# Editing a nanobody against a polymerase nucleotidyl transferase domain

The target is a polymerase nucleotidyl transferase domain-containing protein from Alphaproteobacteria.

Target sequence: MTSRLAPVLDELRRAAPDLQRRGIVHAGVFGSVARGDERPDSDIDIVIEYDVERIGDILDLVTVADAIGGMVRRRLPGSRVDVADACMLRPPVRAAVQRDAVYAF

Starting nanobody, numbered sequentially along the chain: EVQLVESGGGLVQPGGSLRLSCVGSGRLSDMIITGWYRQAPGQEPEFLARIVDSGTTRYADSVKGRFTISRDLAKSTVYLQMDYLKPEDTAVYYCNAPARYERNIAWGQGTQVTVSS

Predicted complex (target, then binder):
């Protein structure tokens, strides 16, 4: 099975200038896709880090996450995409990100 | 889960002041970023102000110079001080914050502010 890691990283890197303008300072993939042990039905787990100082309207947090999910699903149709904010992670998920994450930027 | 409760609304004359409070469910991590919005009947919700955990604030142009957002971390409370109130400030005022571990936004039930003679 061809890994989904490279296509997702490519999408994030291509979008990096726009995402950075919208307040995202880092974006990467973690979980089974990042480890290389994903199943076909595995979620694509994306982690993002905001510069909270640049966030104006709090509702914009939802809009940016949805945009990332949409761009990844356009590149990989049928994928289930989870976008997680690094600042809001539960401890086990934070540990997984620290171990596994492969950053586009 | 995050629960938010607004208070401090009421009836006030034009030119008057009110201080609104937004109390979180006692978890400091849930106050990383907190915002205030208002909604008048038949209108879209309007962003007013937000404060981040560093203390940095941002305001909508419509309220700059009249409203001040602040916080007391010991009480898990965020405040909106509203000065020089005008009839057009009449609305239900809501605080919100991102829900912990999810993209959902937590909202309070709202507090009514009425500016009238």
């Amino acid at each position: 099975m061809t890994s989904r890691l490279a296509p997702v990283l490519d999408e994030l890197r291509r979008a990096a200038p726009d995402l950075q303008r919208r307040g995202i300072v880092h974006a990467g993939v973690f979980g089974s896709v990042a480890r290389g042990d994903e199943r076909p039905d595995s979620d694509i787990d994306i982690v993002i880090e905001y510069d909270v100082e640049r966030i104006g309207d709090i509702l914009d947090l939802v809009t940016v996450a949805d945009a990332i999910g949409g761009m990844v699903r356009r590149r990989l149709p049928g994928s289930r995409v989870d976008v997680a904010d690094a600042c809001m992670l539960r401890p086990p998920v934070r540990a997984a990100v620290q171990r596994d994450a492969v950053y586009a930027f | 889960e995050v629960q938010l409760v607004e208070s401090g609304g009421g009836l006030v004359q034009p030119g008057g002041s009110l201080r609104l409070s937004c109390v979180g469910s006692g978890r400091l991590s849930d106050m990383i970023i907190t915002g205030w919005y208002r909604q008048a009947p038949g209108q879209e919700p309007e962003f007013l102000a937000r404060i981040v955990d560093s203390g940095t604030t941002r305001y909508a142009d419509s309220v700059k110079g009249r409203f001040t957002i602040s916080r007391d971390l010991a009480k898990s409370t965020v405040y909106l001080q509203m000065d020089y109130l005008k009839p057009e400030d009449t609305a239900v005022y809501y605080c919100n914050a991102p829900a912990r571990y999810e993209r959902n936004i937590a909202w309070g039930q709202g507090t009514q502010v009425t500016v009238s003679s």

Every structure and outcome here is a computed prediction, and none comes from an assay.

## Mutant 1

The nanobody edits p.Ile32Trp in CDR1, p.Val52Leu in CDR2 and p.Tyr101Met in CDR3 together rank worse than the starting design, which remains the incumbent, or best design so far.

Originally, Ile32 grazes the target's Cys87 and Met88, and the binder's Val52 meets the target's own Val52. Tyr101 lies against target residues Met88, Leu89 and Arg90, with a backbone hydrogen bond to Met88. The mutant cannot be placed reliably, so its contacts are unknown. Added bulk or the lost aromatic ring could be responsible.

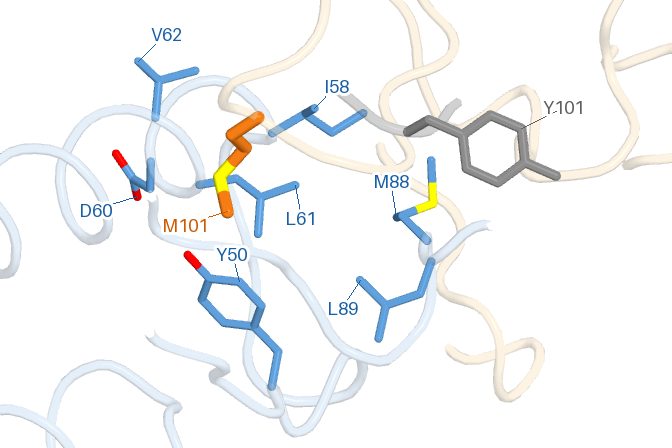
The p.Tyr101Met edit, overlaid on the earlier pose near target Met88 and Leu89, with the old side chain gray, the new one orange and target residues blue. In every panel, a dashed line is a polar contact in that particular model; the text counts only contacts that most of the models share.

## Mutant 2

Pairing p.Met31Tyr in CDR1 with p.Thr56Ser in CDR2 is predicted to be harmless, but brings no gain, and the incumbent stays.

Neither methionine nor tyrosine at 31 touches the target steadily. Ser56 gives up threonine's packing against the target's Glu53 but keeps the hydrogen bond, suggesting that the hydroxyl matters more than the methyl group.

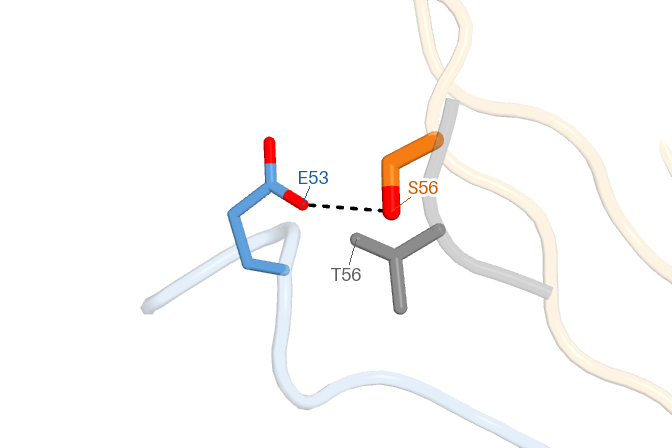
The p.Thr56Ser edit beside target Glu53.

## Mutant 3

Together, p.Ser54Asn in CDR2 and p.Pro98Phe and p.Tyr101Phe in CDR3 are expected to reduce affinity, and are dropped.

In the incumbent, Ser54 hydrogen-bonds to the target's Glu53, while Pro98 nestles against its Ile58, Leu61 and Met88. No dependable pose emerges. Phenylalanine may crowd proline's space, although the longer side chain at 54 and the missing hydroxyl at 101 are also suspects.

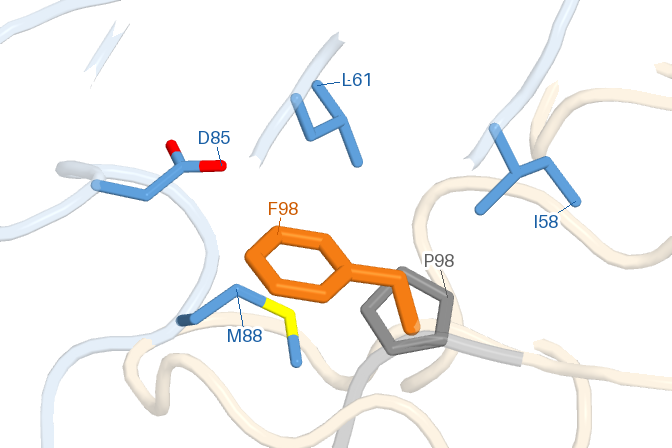
The p.Pro98Phe edit, overlaid on the earlier pose among target Ile58, Leu61, Asp85 and Met88.

## Mutant 4

A mutant carrying p.Arg58Leu in CDR2 and p.Arg100Met in CDR3 ranks worse and is set aside.

The binder's Arg58 rests against the target's Gly56, and Arg100 only brushes its Met88. Both edits remove positive charge near a site with several acidic residues, but the mutant's placement is uncertain and these modest contacts do not explain the decline.

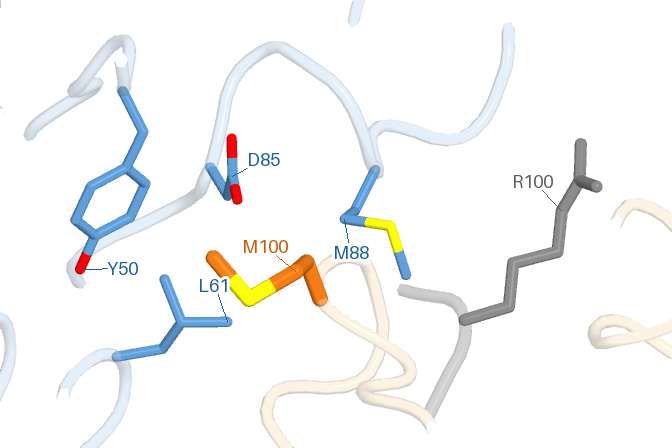
The p.Arg100Met edit, overlaid on the earlier pose near target Asp85 and Met88.

## Mutant 5

The combination of p.Ile33Met in CDR1, p.Thr56Ser in CDR2 and p.Ala97Thr in CDR3 is predicted to be helpful. It becomes the incumbent.

Met33 keeps isoleucine's contacts with target Ile55 and Ile58 and also reaches target Tyr50 and Val52. Ser56 again hydrogen-bonds to the target's Glu53, and position 97 has no steady contact before or after. Wider hydrophobic coverage is a plausible explanation, though no edit is isolated.

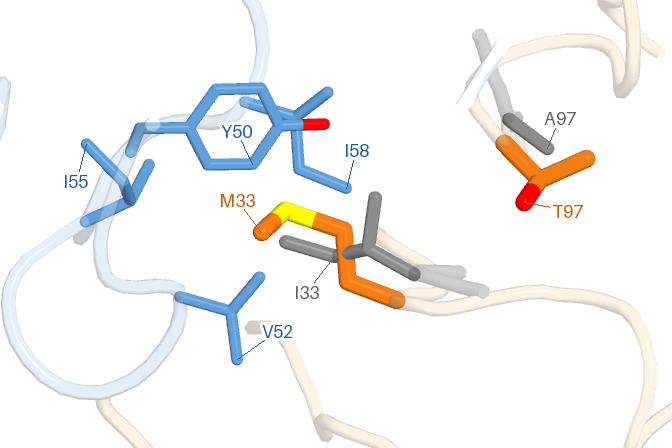
The p.Ile33Met and p.Ala97Thr edits with target Tyr50, Val52, Ile55 and Ile58.

## Mutant 6

Applying p.Met33Ile in CDR1 and p.Pro98Leu in CDR3 is expected to enhance affinity. This mutant takes over, retaining Ser56 and Thr97.

The restored Ile33 draws back to target Ile55 and Ile58, so methionine's reach is evidently dispensable. Position 98 trades the target's Ile58 for its Met88, a suitably nonpolar partner for leucine. Elsewhere, the binder's Ile105 picks up target Ile58, Arg50 shifts from that residue to target Gly56, and Arg58 meets target Arg54. Binder Tyr37 and Arg103 lose hydrogen bonds to the target backbone at Leu59 and Val83, respectively. The gain may reflect this broader resettling.

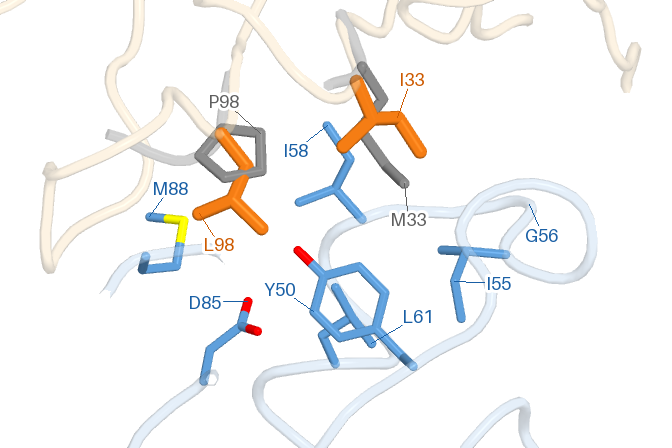
The p.Met33Ile and p.Pro98Leu edits near target Ile55, Ile58 and Met88.

## Mutant 7

With p.Ile33Gln in CDR1 and p.Tyr101Leu in CDR3, the design ranks far worse, leaving mutant 6 as the incumbent.

Glutamine brings a polar amide to a position facing the target's nonpolar Ile55 and Ile58. Leucine removes the ring that lies along its Leu89 and Arg90. Either change could explain why no credible pose is found.

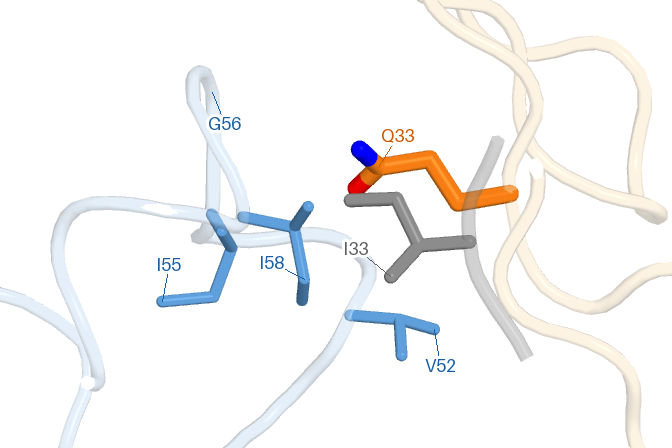
The p.Ile33Gln edit near target Val52, Ile55, Gly56 and Ile58.

## Mutant 8

The CDR2 edits p.Arg50Trp and p.Val52Arg are predicted to be very harmful and are not kept.

The incumbent's Arg50 hydrogen-bonds to the target backbone at Glu53 and Ile55, an arrangement that rigid tryptophan is unlikely to copy. Arginine at 52 puts a long, charged group where two valines met. With the complex unresolved, neither explanation can be singled out.

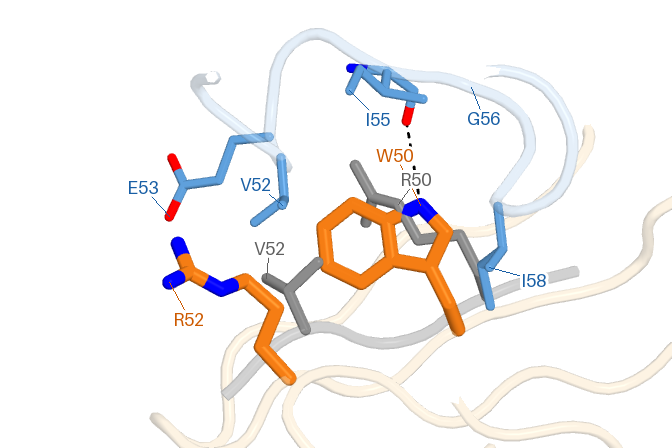
The p.Arg50Trp and p.Val52Arg edits beside target Val52, Glu53 and Ile55.

## Mutant 9

Introducing p.Ser56Trp in CDR2 and p.Leu98Phe in CDR3 is expected to reduce affinity sharply. The incumbent holds.

Tryptophan removes the small hydroxyl that bonds to target Glu53, and phenylalanine replaces the leucine touching target Met88. As in mutant 3, a ring at 98 accompanies an unreliable pose, hinting at limited room, but it again has company.

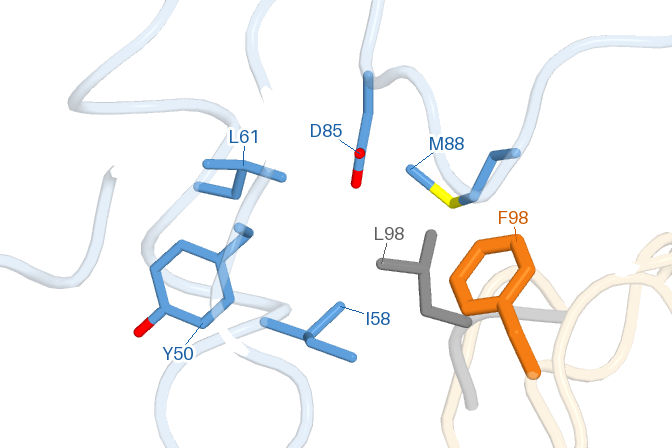
The p.Leu98Phe edit among target Ile58, Leu61, Asp85 and Met88.

## Mutant 10

This mutant joins p.Arg50Ile in CDR2 to p.Leu98Tyr and p.Glu102Lys in CDR3. It ranks much worse and is discarded.

Isoleucine's side chain cannot supply Arg50's hydrogen bonds to the target backbone, and tyrosine puts another ring at 98. The charge reversal at 102 affects a residue that only skims target Met88. The model offers no trustworthy arrangement to separate these effects.

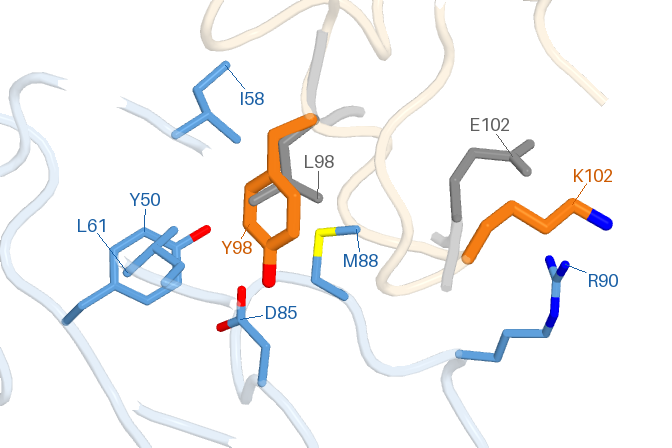
The p.Leu98Tyr and p.Glu102Lys edits, overlaid on the earlier pose near target Asp85, Met88 and Arg90.

## Mutant 11

Taken together, p.Ile32Leu and p.Ile33Ser in CDR1 and p.Arg58Tyr in CDR2 are predicted to be strongly harmful, so none is retained.

In the incumbent, Ile32 touches target Val52 and Met88, while Arg58 hydrogen-bonds to the backbone of target Glu53 and leans on target Arg54. The mutant's position is unclear. Serine at 33 probably covers the target's Ile55 and Ile58 poorly, echoing the polar glutamine of mutant 7, though the other edits may contribute.

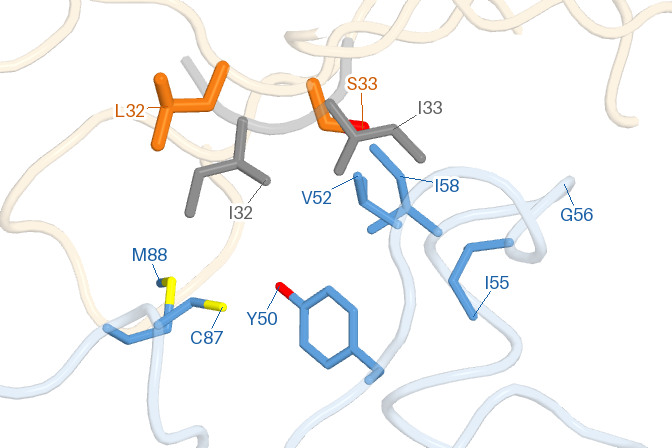
The p.Ile32Leu and p.Ile33Ser edits, overlaid on the earlier pose near target Val52, Ile55, Ile58 and Met88.

## Mutant 12

A large reduction in affinity is expected from p.Gly35Ala in CDR1, p.Arg50Tyr in CDR2 and p.Tyr101Asn in CDR3. The incumbent is unchanged.

Gly35 lies just within reach of the target's Ile58, so even a methyl group might crowd it. The mutant also gives up Arg50's hydrogen bonds and the broad face of Tyr101, and it yields no convincing complex.

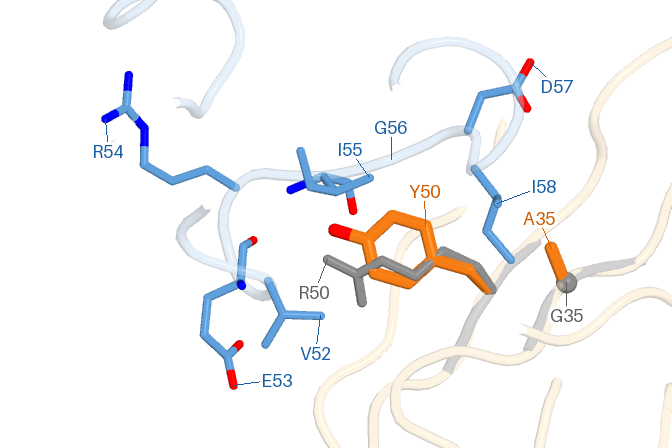
The p.Arg50Tyr and p.Gly35Ala edits, overlaid on the earlier pose along target residues Val52 to Ile58.

## Mutant 13

Combining p.Ser56Leu in CDR2 with p.Thr97Ile and p.Ile105Met in CDR3 ranks far worse, and the edits are dropped.

Leucine's side chain cannot hydrogen-bond to target Glu53 as serine's does. The other edits reshape residues beside target Ile58, which Thr97 touches lightly and Ile105 more fully. Without a reliable pose, the lost hydroxyl is only one possible cause.

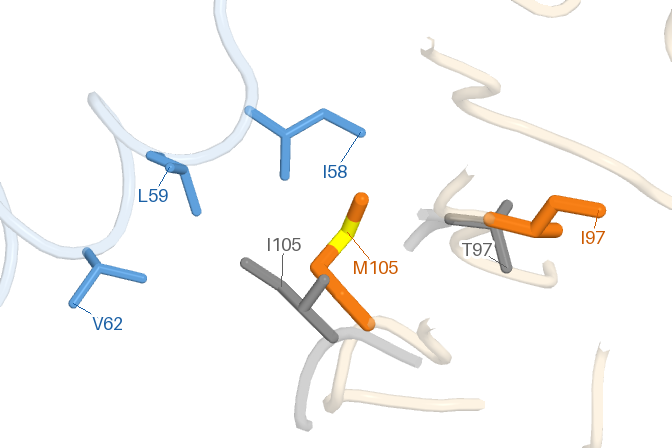
The p.Ile105Met and p.Thr97Ile edits, overlaid on the earlier pose near target Ile58, Leu59 and Val62.

## Mutant 14

The edits p.Val52Thr in CDR2 and p.Tyr101Val and p.Ile105Phe in CDR3 are predicted to be very harmful. Mutant 6 remains the incumbent.

Here the new contacts can be read. The binder's Thr52 leaves the target's Val52 to hydrogen-bond with its Glu53, and Phe105 extends from target Ile58 to Leu61 and Val62. Val101, however, loses tyrosine's hold on target Leu89 and Arg90. Binder Arg103 gains contact with target Met88 but loses its salt bridge to target Asp82, and binder Arg58 parts from target Arg54. The new contacts apparently cannot make up for those lost.

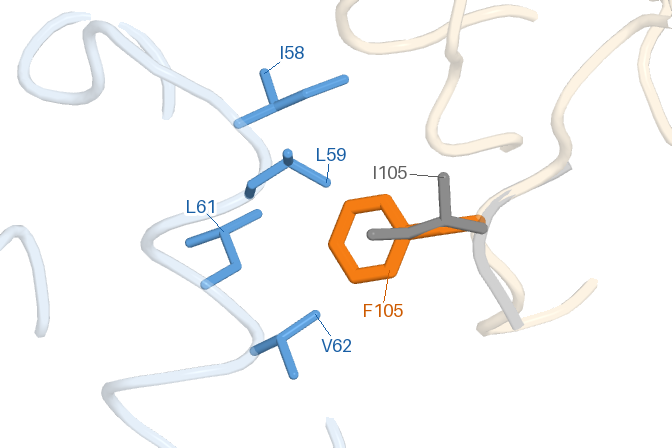
The p.Ile105Phe edit with target Ile58, Leu59, Leu61 and Val62.

## Mutant 15

The pair p.Thr34Ile in CDR1 and p.Leu98Lys in CDR3 is expected to enhance affinity greatly, and this mutant becomes the incumbent.

Position 34 only grazes target Ile58 in either form. Lys98 exchanges leucine's contact with target Met88 for a salt bridge to target Asp85. A slender, flexible chain with a charged tip suits an acid bordering a hydrophobic patch. Meanwhile, binder Tyr37 regains its hydrogen bond to the backbone of target Leu59, Tyr101 forms a backbone hydrogen bond with target Cys87, and Arg103 settles against target Met88. The salt bridge is the likeliest explanation, although Ile34 could help by steadying the nanobody.

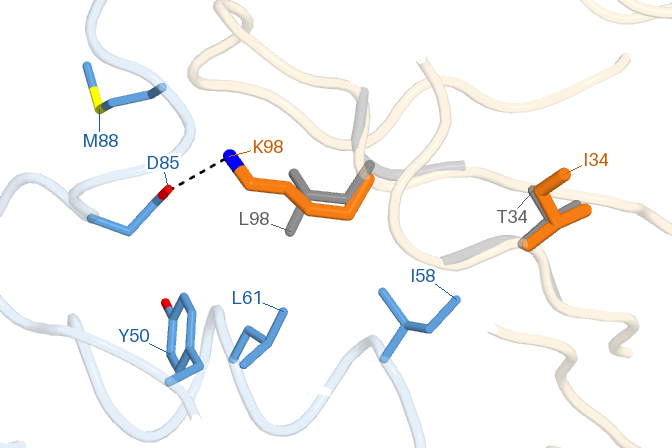
The p.Leu98Lys and p.Thr34Ile edits near target Ile58, Asp85 and Met88.

## Mutant 16

With p.Ser54Ala and p.Ser56Asn in CDR2 and p.Tyr101Ser in CDR3, the mutant ranks far worse than the incumbent and is not kept.

Both original serines hydrogen-bond to target Glu53. Alanine's side chain cannot, and asparagine's would need a different geometry. Serine at 101 is probably too small to span target Leu89, Arg90 and Pro91 as tyrosine now does. No pose is dependable enough to confirm either idea.

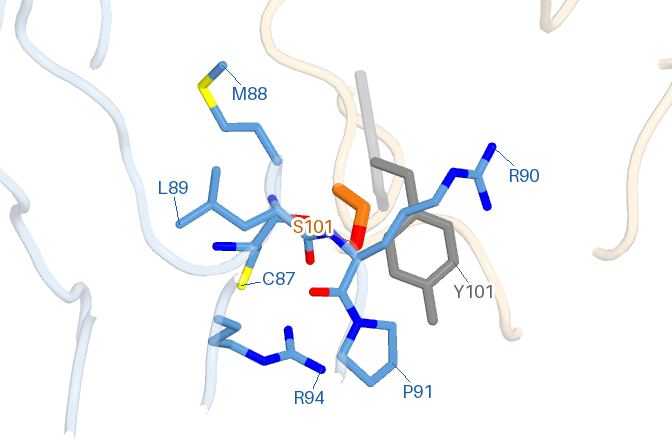
The p.Tyr101Ser edit, overlaid on the earlier pose beside target residues Cys87 to Pro91.

## Mutant 17

Making p.Gly35Ile in CDR1 and p.Tyr101Ile in CDR3 is predicted to be severely harmful, and the incumbent stands.

Isoleucine at 35 adds bulk close to target Ile58. At 101 it keeps nonpolar character but lacks tyrosine's flat ring and reach. The mutant cannot be positioned with confidence, as in mutant 12, which also alters both sites.

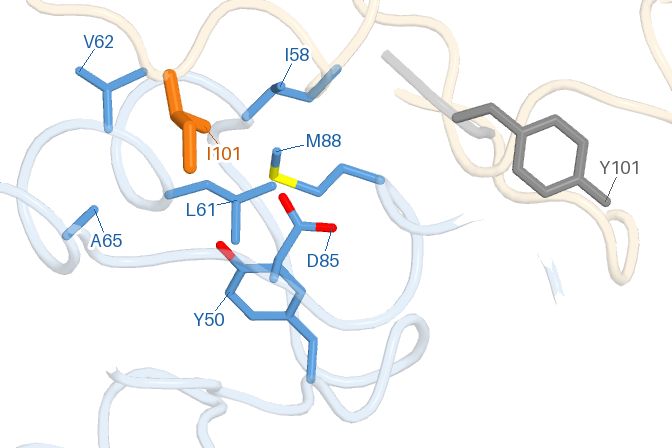
The p.Tyr101Ile edit, overlaid on the earlier pose with target Ile58, Leu61, Asp85 and Met88.

## Mutant 18

The set of p.Ile33Phe in CDR1, p.Arg50Ser in CDR2 and p.Glu102Arg in CDR3 ranks about level with the incumbent, which is retained.

Phe33 keeps contact with target Val52 and Ile58 but loses target Ile55. Ser50 forfeits arginine's hydrogen bonds and just brushes target Gly56, while Arg102 sits near the like-charged target Arg90. Neighbors adjust: binder Ile32 moves from target Val52 to Tyr50, Arg58 moves from target Arg54 to Gly56, and Lys98 adds target Ile58. Binder Tyr37 loses its bond to the backbone of target Leu59.

Arg50 is therefore replaceable in this setting. The earlier tryptophan, isoleucine and tyrosine mutants may have suffered from hydrophobic bulk at 50, or from their accompanying edits.

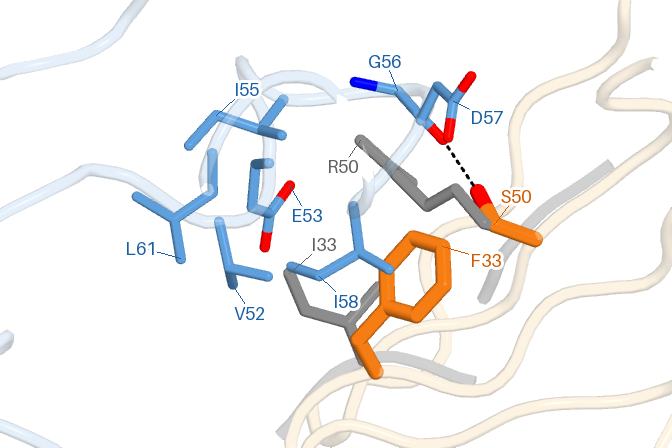
The p.Ile33Phe and p.Arg50Ser edits near target Val52, Ile55, Gly56 and Ile58.

## What the target wants

Mutant 15 is the best design overall, ranking far better than the start and with a confidently predicted interface. Its net edits are p.Thr34Ile, p.Thr56Ser, p.Ala97Thr and p.Pro98Lys.

Final sequence: EVQLVESGGGLVQPGGSLRLSCVGSGRLSDMIIIGWYRQAPGQEPEFLARIVDSGSTRYADSVKGRFTISRDLAKSTVYLQMDYLKPEDTAVYYCNTKARYERNIAWGQGTQVTVSS

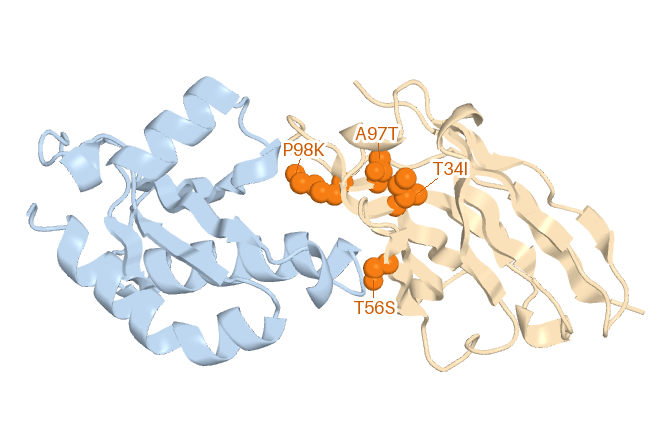
The final complex, with the target pale blue, the binder pale orange and side chains that differ from the start as orange spheres.

The predictions favor nonpolar cover for the target's Val52, Ile55 and Ile58, shared among binder Ile32, Ile33, Val52 and Ile105. Position 33 also accommodates methionine or phenylalanine. The framework aromatics Tyr37, Phe47 and Trp107, never edited, cover target Gly56 to Leu59, with Tyr37 hydrogen-bonding to target Asp57 and the nearby backbone.

Around this patch, the models favor matched polar partners. Small hydroxyl side chains at binder positions 54 and 56 serve target Glu53, and binder Arg50 and Arg58 bond to the adjoining backbone, although serine can stand in at 50. Binder Lys98 and Arg103 pair with target Asp85 and Asp82, respectively. Tyrosine is favored at 101, lying along target Leu89 to Pro91, and every mutant that replaces it ranks worse.

The predictions disfavor polar residues at binder position 33, aromatic rings at 98, large hydrophobic side chains at 50 or 56, and replacing Gly35. Because every mutant combines edits, these preferences are inferences from recurring patterns.